Interviewer: The target is cell division protein SepF from Candidatus Lokiarchaeota archaeon: MKITAEEKQVNPPVYIRKLELQDQRDLKHISENLAKNRILFVQTRLFFEQHQHDLITLKNTMNKLKQICMRHGGSVGRIGDDILVLTPNDQIKLY

The starting nanobody, numbered sequentially along its chain, is: DVQLVESGGGLVQPGGSLRLSCAASESTIAGSIMAWYRQGPGEQRELVAVIMPNGGAAYADSVKGRFTISRDNAKNMVYLLMSNLRPEDTAVYYCNRFFQDPWGQGTQVTVSS

Modelled complex:
Amino acid sequence: MKITAEEKQVNPPVYIRKLELQDQRDLKHISENLAKNRILFVQTRLFFEQHQHDLITLKNTMNKLKQICMRHGGSVGRIGDDILVLTPNDQIKLY
Amino acid sequence: DVQLVESGGGLVQPGGSLRLSCAASESTIAGSIMAWYRQGPGEQRELVAVIMPNGGAAYADSVKGRFTISRDNAKNMVYLLMSNLRPEDTAVYYCNRFFQDPWGQGTQVTVSS
């Protein structure tokens, strides 16, 4: 005779975290936080100030950031001039 | 409604010059990093130049020394001065905030003898 228990549905909280982007090393932290299902507000001012004459680094870092977010199923948006919003999955929509 | 409108494209002979304009409406772009992109026939969109709020600029290797990006924050405008144009510069040119979708209509530049 099988004994079954009703499986409890859990809706865990979704956290929001602010991070700084200064260089490509920060992309690992961003990926780790997205993997933990967090919404990220990424301050980019220092990154752009530090690399303002290096188009290759600007392009490559931003492309990697978009790829990381897409790999998790998320999206990238912008708030104001220097804050990026990253969503960790396809259930949290930016529009 | 935040809109960026590109203009100034056209047909030009090799070696010629054009000045593209990007006019922003509804919102200021003075604090934004602005960029010009281009997309040639059958090609992927290419980042051509960026300009920081303070005027600092960077260029793709393919256009260094020939193109100059500039901004007039009081007029809410960004410009791309293109000199010594070549057939390979033929493309639709787009202005946008750096790393932002969606895109406008762009302005066509055709370099042909």
């Amino acid at each position: 005779m099988k004994i079954t228990a009703e499986e409890k549905q859990v809706n865990p909280p979704v956290y929001i975290r602010k991070l700084e982007l200064q260089d490509q090393r920060d992309l690992k932290h961003i990926s780790e936080n997205l993997a933990k299902n967090r919404i990220l507000f990424v301050q980019t001012r220092l990154f752009f100030e530090q690399h303002q004459h290096d188009l290759i680094t600007l392009k490559n870092t931003m492309n990697k950031l978009k790829q990381i977010c897409m790999r998790h199923g998320g999206s990238v948006g912008r708030i104001g001039d220097d804050i990026l919003v990253l969503t960790p999955n396809d259930q949290i929509k930016l529009y | 409604d935040v809109q960026l409108v590109e203009s100034g494209g056209g047909l030009v002979q090799p070696g010629g010059s054009l000045r593209l304009s990007c006019a922003a409406s509804e919102s200021t772009i003075a604090g934004s990093i602005m960029a010009w992109y281009r997309q040639g026939p059958g090609e992927q969109r290419e980042l051509v130049a960026v300009i920081m709020p303070n005027g600092g600029a960077a260029y793709a290797d393919s256009v260094k020394g020939r193109f100059t990006i500039s901004r007039d924050n009081a007029k809410n405008m960004v410009y791309l001065l293109m000199s010594n144009l070549r057939p390979e510069d033929t493309a639709v040119y787009y202005c946008n905030r750096f790393f932002q979708d969606p895109w406008g209509q762009g302005t066509q530049v055709t370099v042909s003898s």

Designer: All structures and outcomes here are predictions, not measurements, and real binding may differ.

Interviewer: The first candidate is M52L, in the binder's CDR2, where methionine rests against target Q52. How does it fare?

Designer: It scores below the starting design, which remains the parent sequence. Leucine touches target F48 as well as Q52, but the salt bridge from binder D101 to target K66 disappears. Flexible methionine may fit here more easily than a branched side chain.

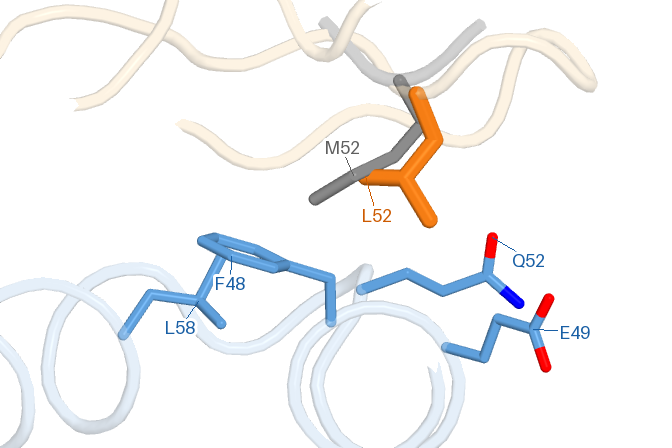
M52L is shown near target F48, E49, Q52 and L58, with the old side chain gray, the new one orange and target residues blue. Each close-up shows one of several predicted models, with close polar atoms joined by dashes; the discussion ignores those that don't recur across predictions.

Interviewer: Binder F98, in CDR3, nestles against target F48, L58 and M62. What does F98R do?

Designer: That candidate scores far below the parent sequence, and it cannot be placed reliably on the target. The likely problem is putting a charge against a hydrophobic patch.

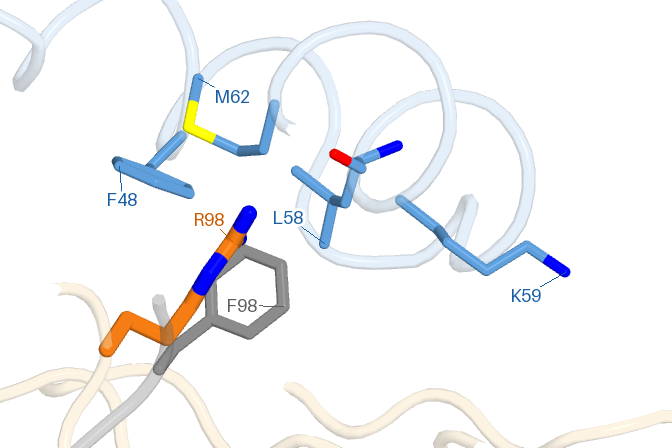
F98R is overlaid on the earlier design's pose, beside target F48, L58, K59 and M62.

Interviewer: And Y59P? That CDR2 tyrosine only grazes target L55.

Designer: It scores below the parent sequence. Proline grazes the same leucine, and binder N54 gains a hydrogen bond to target Q52, so the contacts don't explain the drop. Proline may strain the local backbone.

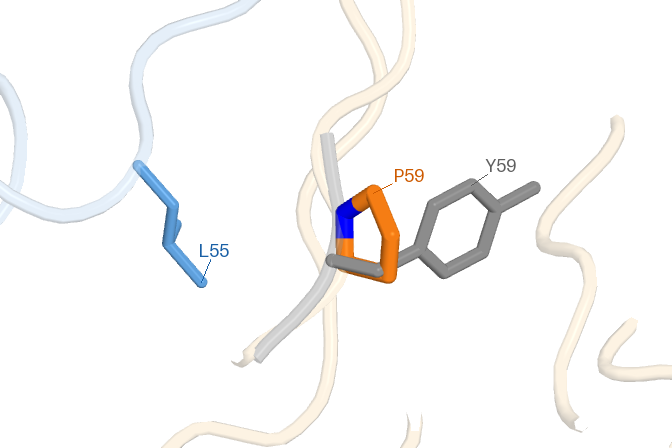
Y59P is shown with target L55.

Interviewer: In CDR1, G31 makes faint contact with target D81. What happens with G31R?

Designer: It scores about level, so the parent sequence stays. Arginine lies against target D81 without forming a salt bridge, while binder D101 loses its bridge to target K66. Bringing opposite charges together does not guarantee a gain.

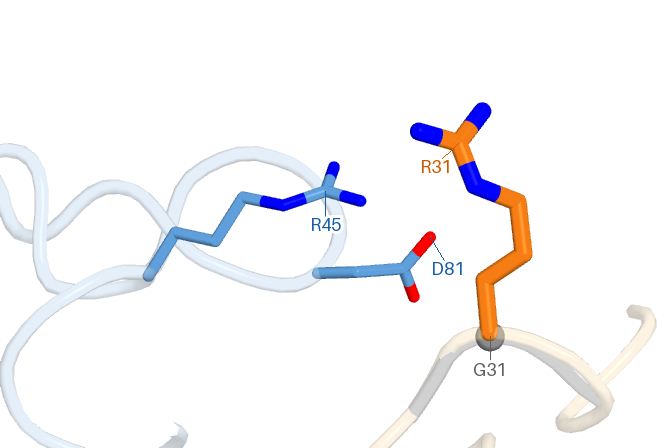
G31R is shown with target R45 and D81.

Interviewer: Back at the binder tyrosine that skims target L55, what about Y59K?

Designer: This one roughly ties with the parent sequence and isn't kept. Lysine also skims target L55, and the bridge from binder D101 is again absent. That suggests neither the aromatic ring nor that bridge matters much.

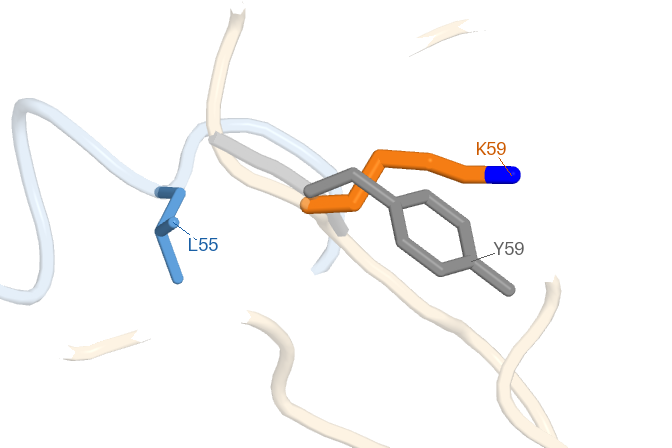
Y59K is shown with target L55.

Interviewer: F98L changes the binder ring that meets target F48, L58 and M62. How does leucine do?

Designer: It scores below the parent sequence. Leucine keeps target F48 and adds a backbone hydrogen bond to target R78, but loses L58 and M62, while binder F99 comes away from target L84. Leucine is hydrophobic, but probably too small to span the patch.

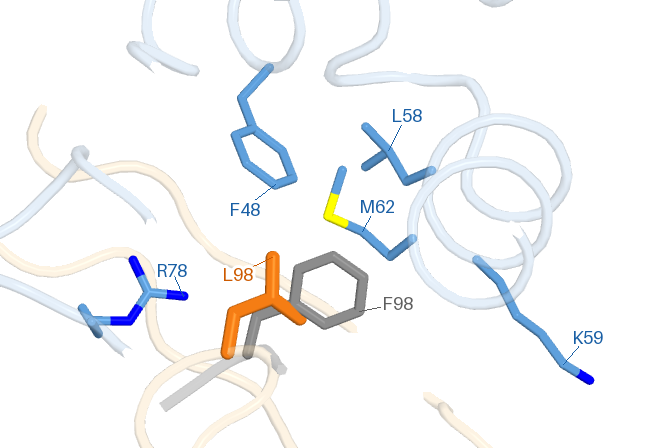
F98L is shown among target F48, L58, K59, M62 and R78.

Interviewer: G56, in CDR2, lightly brushes target Q52 and H53. What comes of G56R?

Designer: The candidate lands far below the parent sequence. No dependable arrangement of the complex emerges, so contacts offer no explanation. Arginine's length or charge may be hard to accommodate here.

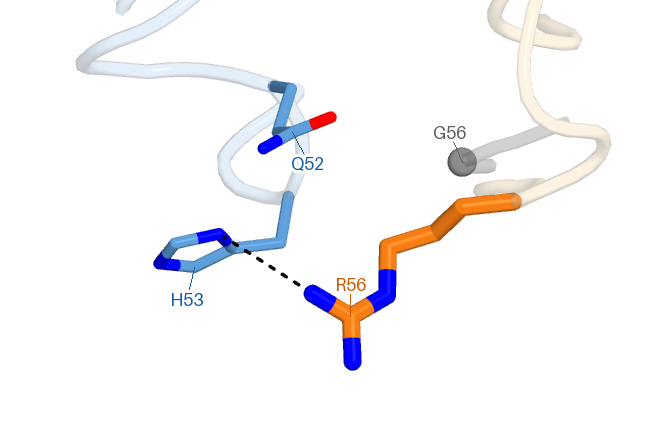
G56R is shown with target Q52 and H53.

Interviewer: What about Q100V, in CDR3, where glutamine just reaches target R78?

Designer: It scores above the parent sequence and is carried forward. Valine has no consistent contact with the target, so the gain has no direct explanation at the interface. Its beta-branched side chain may favor an extended backbone that suits this loop.

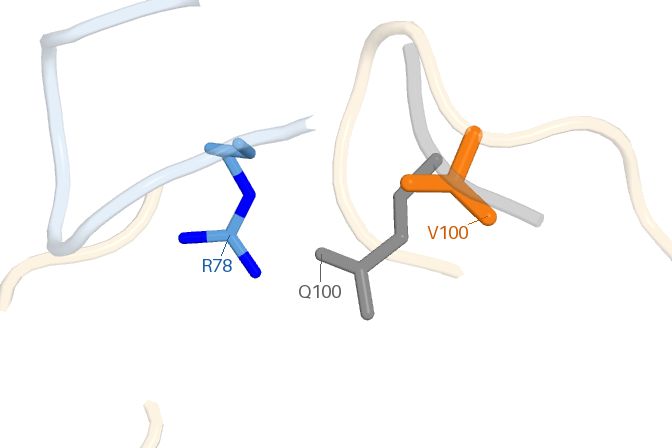
Q100V is shown with target R78.

Interviewer: On that background, G56N replaces the binder glycine at the fringe of target Q52 and H53. What is the result?

Designer: It scores about even with the parent sequence, so glycine stays. Asparagine leans on those target residues and hydrogen bonds to Q52, and binder V100 now meets target G77 and R78. A modest, neutral side chain apparently fits, though the added contacts bring no clear benefit.

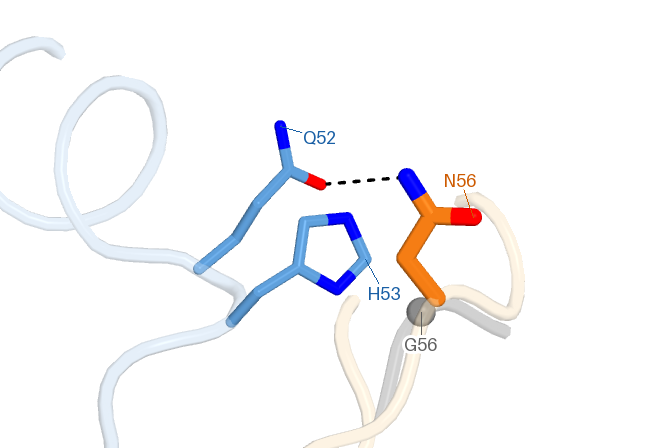
G56N is shown with target Q52 and H53.

Interviewer: Binder F99, in CDR3, lies against target M62, L65, K66, V76 and L84, with a backbone hydrogen bond to K66. What does F99P do?

Designer: This candidate scores above the parent sequence, so F99P joins Q100V. Proline touches target F48, M62 and L84 and keeps the bond to K66. Meanwhile, binder F98 and V100 gain backbone hydrogen bonds to target R78. Proline restricts backbone rotation, and plausibly holds CDR3 in a shape that pairs with the target strand containing R78.

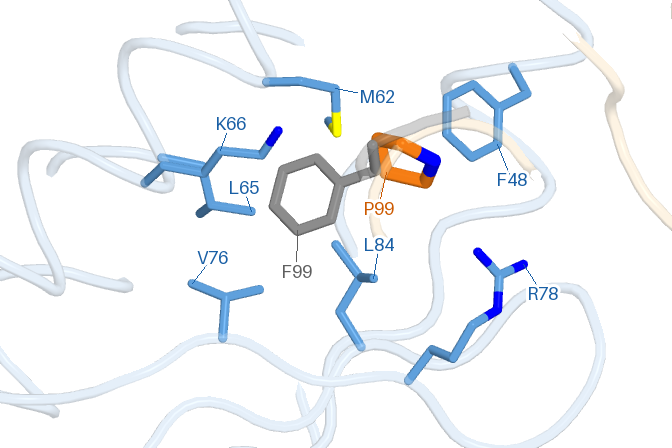
F99P is shown among target F48, M62, L65, K66, V76, R78 and L84.

Interviewer: That proline sits on target F48, M62 and L84. How does P99M compare?

Designer: It scores far below the parent sequence. Methionine reaches target T44, F48, D82 and L84 and retains the backbone bond to K66, but binder F98 and V100 lose their bonds to target R78. Loop shape seems to count for more here than side chain reach.

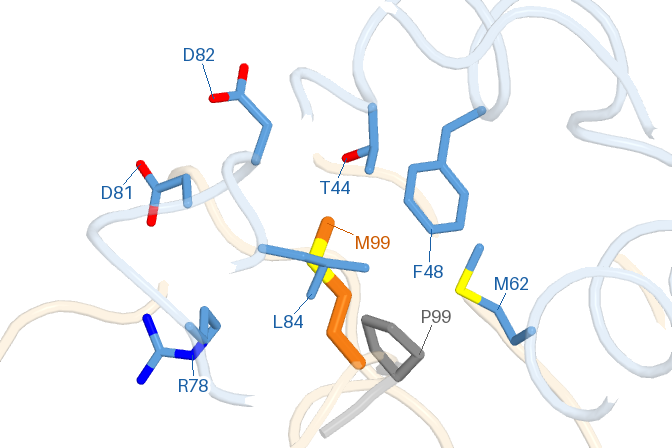
P99M is shown with target residues including T44, F48, M62, R78, D82 and L84.

Interviewer: In CDR1, S32 hydrogen bonds to target D81. And with S32N?

Designer: The score falls below that of the parent sequence. Asparagine also bonds to target D81, so the contacts leave this unexplained. The shorter serine may simply offer better geometry.

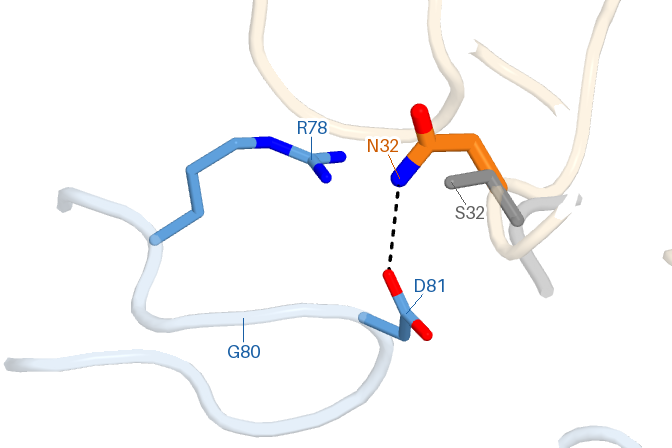
S32N is shown with target R78, G80 and D81.

Interviewer: Binder F98 now combines its contacts on target F48, L58 and M62 with a backbone bond to R78. What about F98E?

Designer: That mutation scores far below the parent sequence, leaving the nanobody's placement uncertain. Burying a carboxylate against those nonpolar residues would probably cost its hydration with little in return.

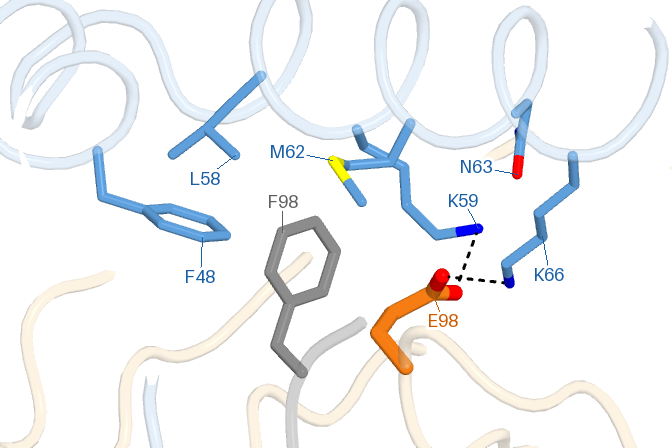
F98E is shown with target F48, L58, K59, M62, N63 and K66.

Interviewer: How does Y59W do, at the binder tyrosine that hardly meets target L55?

Designer: It scores on a par with the parent sequence and is left out. Tryptophan's contact with that leucine is just as marginal. Since lysine is tolerated too, proline's penalty here probably comes from its effect on the backbone.

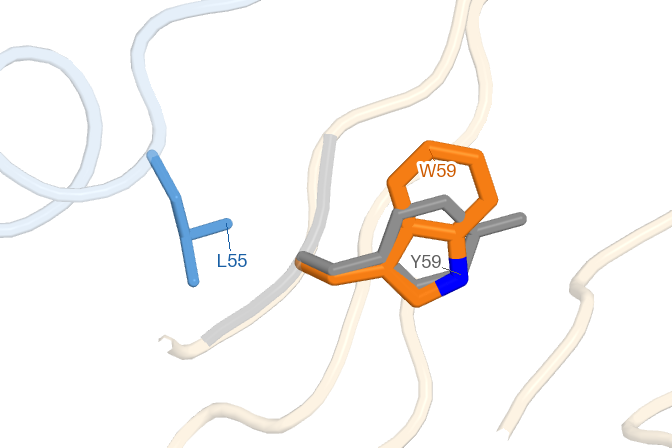
Y59W is shown with target L55.

Interviewer: I33, in CDR1, presses against target F48. What follows from I33V?

Designer: It scores above the parent sequence and is kept alongside F99P and Q100V. Valine still touches target F48, which now meets binder M52 and no longer binder P99. Binder R97 also gains a backbone hydrogen bond to target R78. The smaller side chain may let the neighboring loops settle more comfortably.

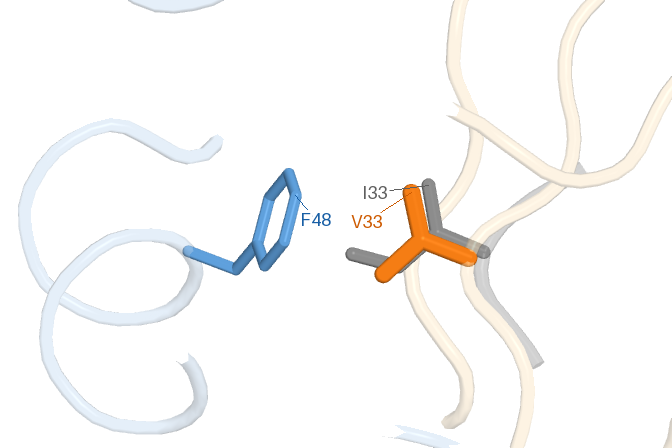
I33V is shown with target F48.

Interviewer: And F98D? The binder phenylalanine still covers target F48, L58 and M62 and bonds to R78.

Designer: Aspartate puts the candidate far below the parent sequence, with no trustworthy binding position predicted. As with arginine and glutamate, a charge seems incompatible with this greasy surface, whatever its sign.

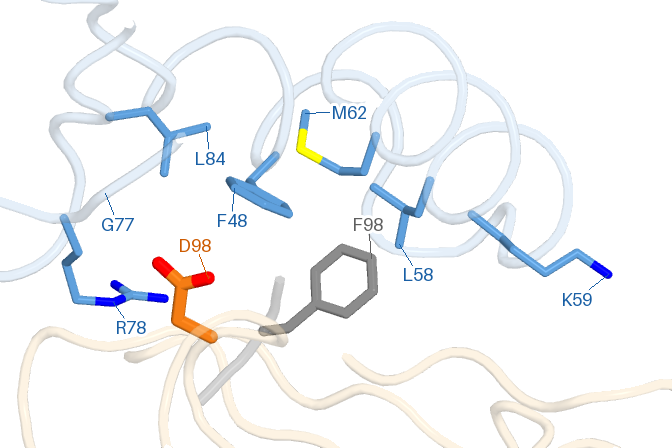
F98D is overlaid on the earlier design's pose, with target residues including F48, L58, M62 and R78.

Interviewer: Binder P99 now touches target M62 and L84, with its backbone bonded to K66. What does P99W give?

Designer: A score far below the parent sequence. Tryptophan keeps those contacts and also rests on target K66, but the backbone bonds from binder R97, F98 and V100 to target R78 vanish. Phenylalanine, methionine and tryptophan at position 99 all lack that pairing, which supports a shaping role for proline.

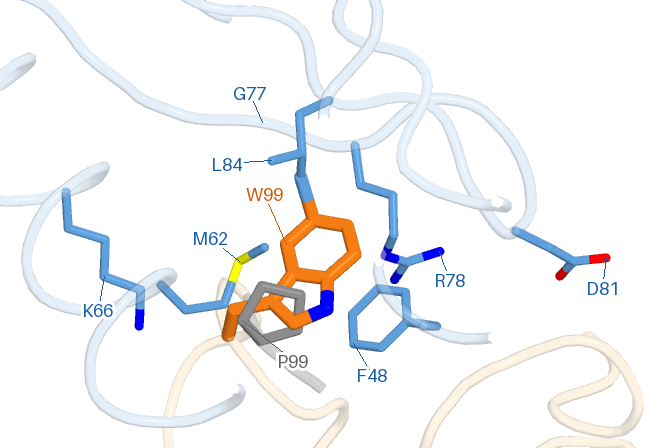
P99W is shown with target residues including F48, M62, K66, R78 and L84.

Interviewer: In CDR2, N54 has only a glancing contact with target Q52. How does N54D fare?

Designer: It scores about the same as the parent sequence, which stays unchanged. Aspartate is equally peripheral to target Q52, so the charge probably remains in solvent.

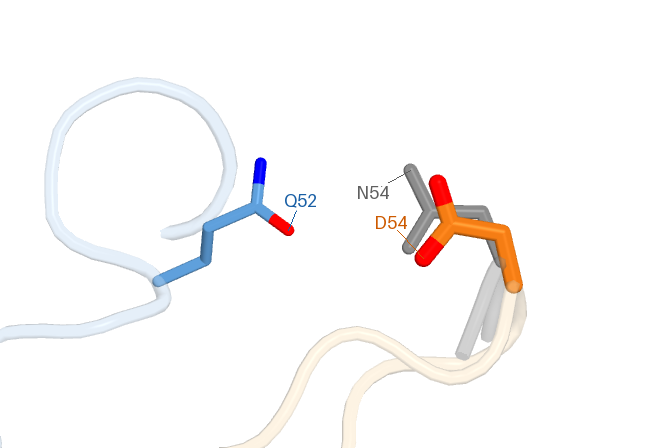
N54D is shown with target Q52.

Interviewer: Which design comes out best overall?

Designer: The one carrying I33V, F99P and Q100V, which scores far above the start and has a confidently predicted interface: DVQLVESGGGLVQPGGSLRLSCAASESTIAGSVMAWYRQGPGEQRELVAVIMPNGGAAYADSVKGRFTISRDNAKNMVYLLMSNLRPEDTAVYYCNRFPVDPWGQGTQVTVSS

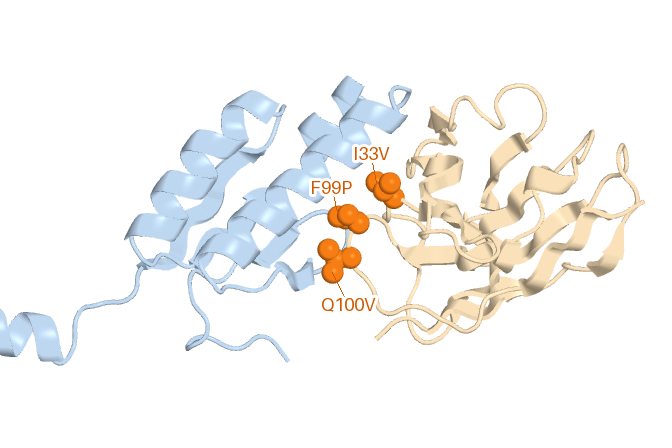
The final complex is shown with the target pale blue, the binder pale orange and side chains that differ from the start as orange spheres.

Interviewer: So what does this target want from a binder?

Designer: The predictions favor a CDR3 that covers a hydrophobic patch and pairs its backbone with the nearby strand. That means phenylalanine at binder position 98, against target F48, L58 and M62, then proline at 99 and valine at 100, with binder residues 97, 98 and 100 making backbone hydrogen bonds to target R78.

In CDR1, they favor small side chains: serine at 32 for target D81 and valine at 33 for target F48. In CDR2, methionine is preferred to leucine at 52, beside target F48 and Q52. Binder L47, V50 and A58 gather around target L55, and binder A57 makes a backbone bond to target H53, though no mutation tests those positions.

The predictions argue against a charge or the smaller leucine at binder position 98, large side chains in place of proline at 99, arginine at 56 and proline at 59. The other changes at binder positions 31, 54, 56 and 59 make little difference, even when they add contacts.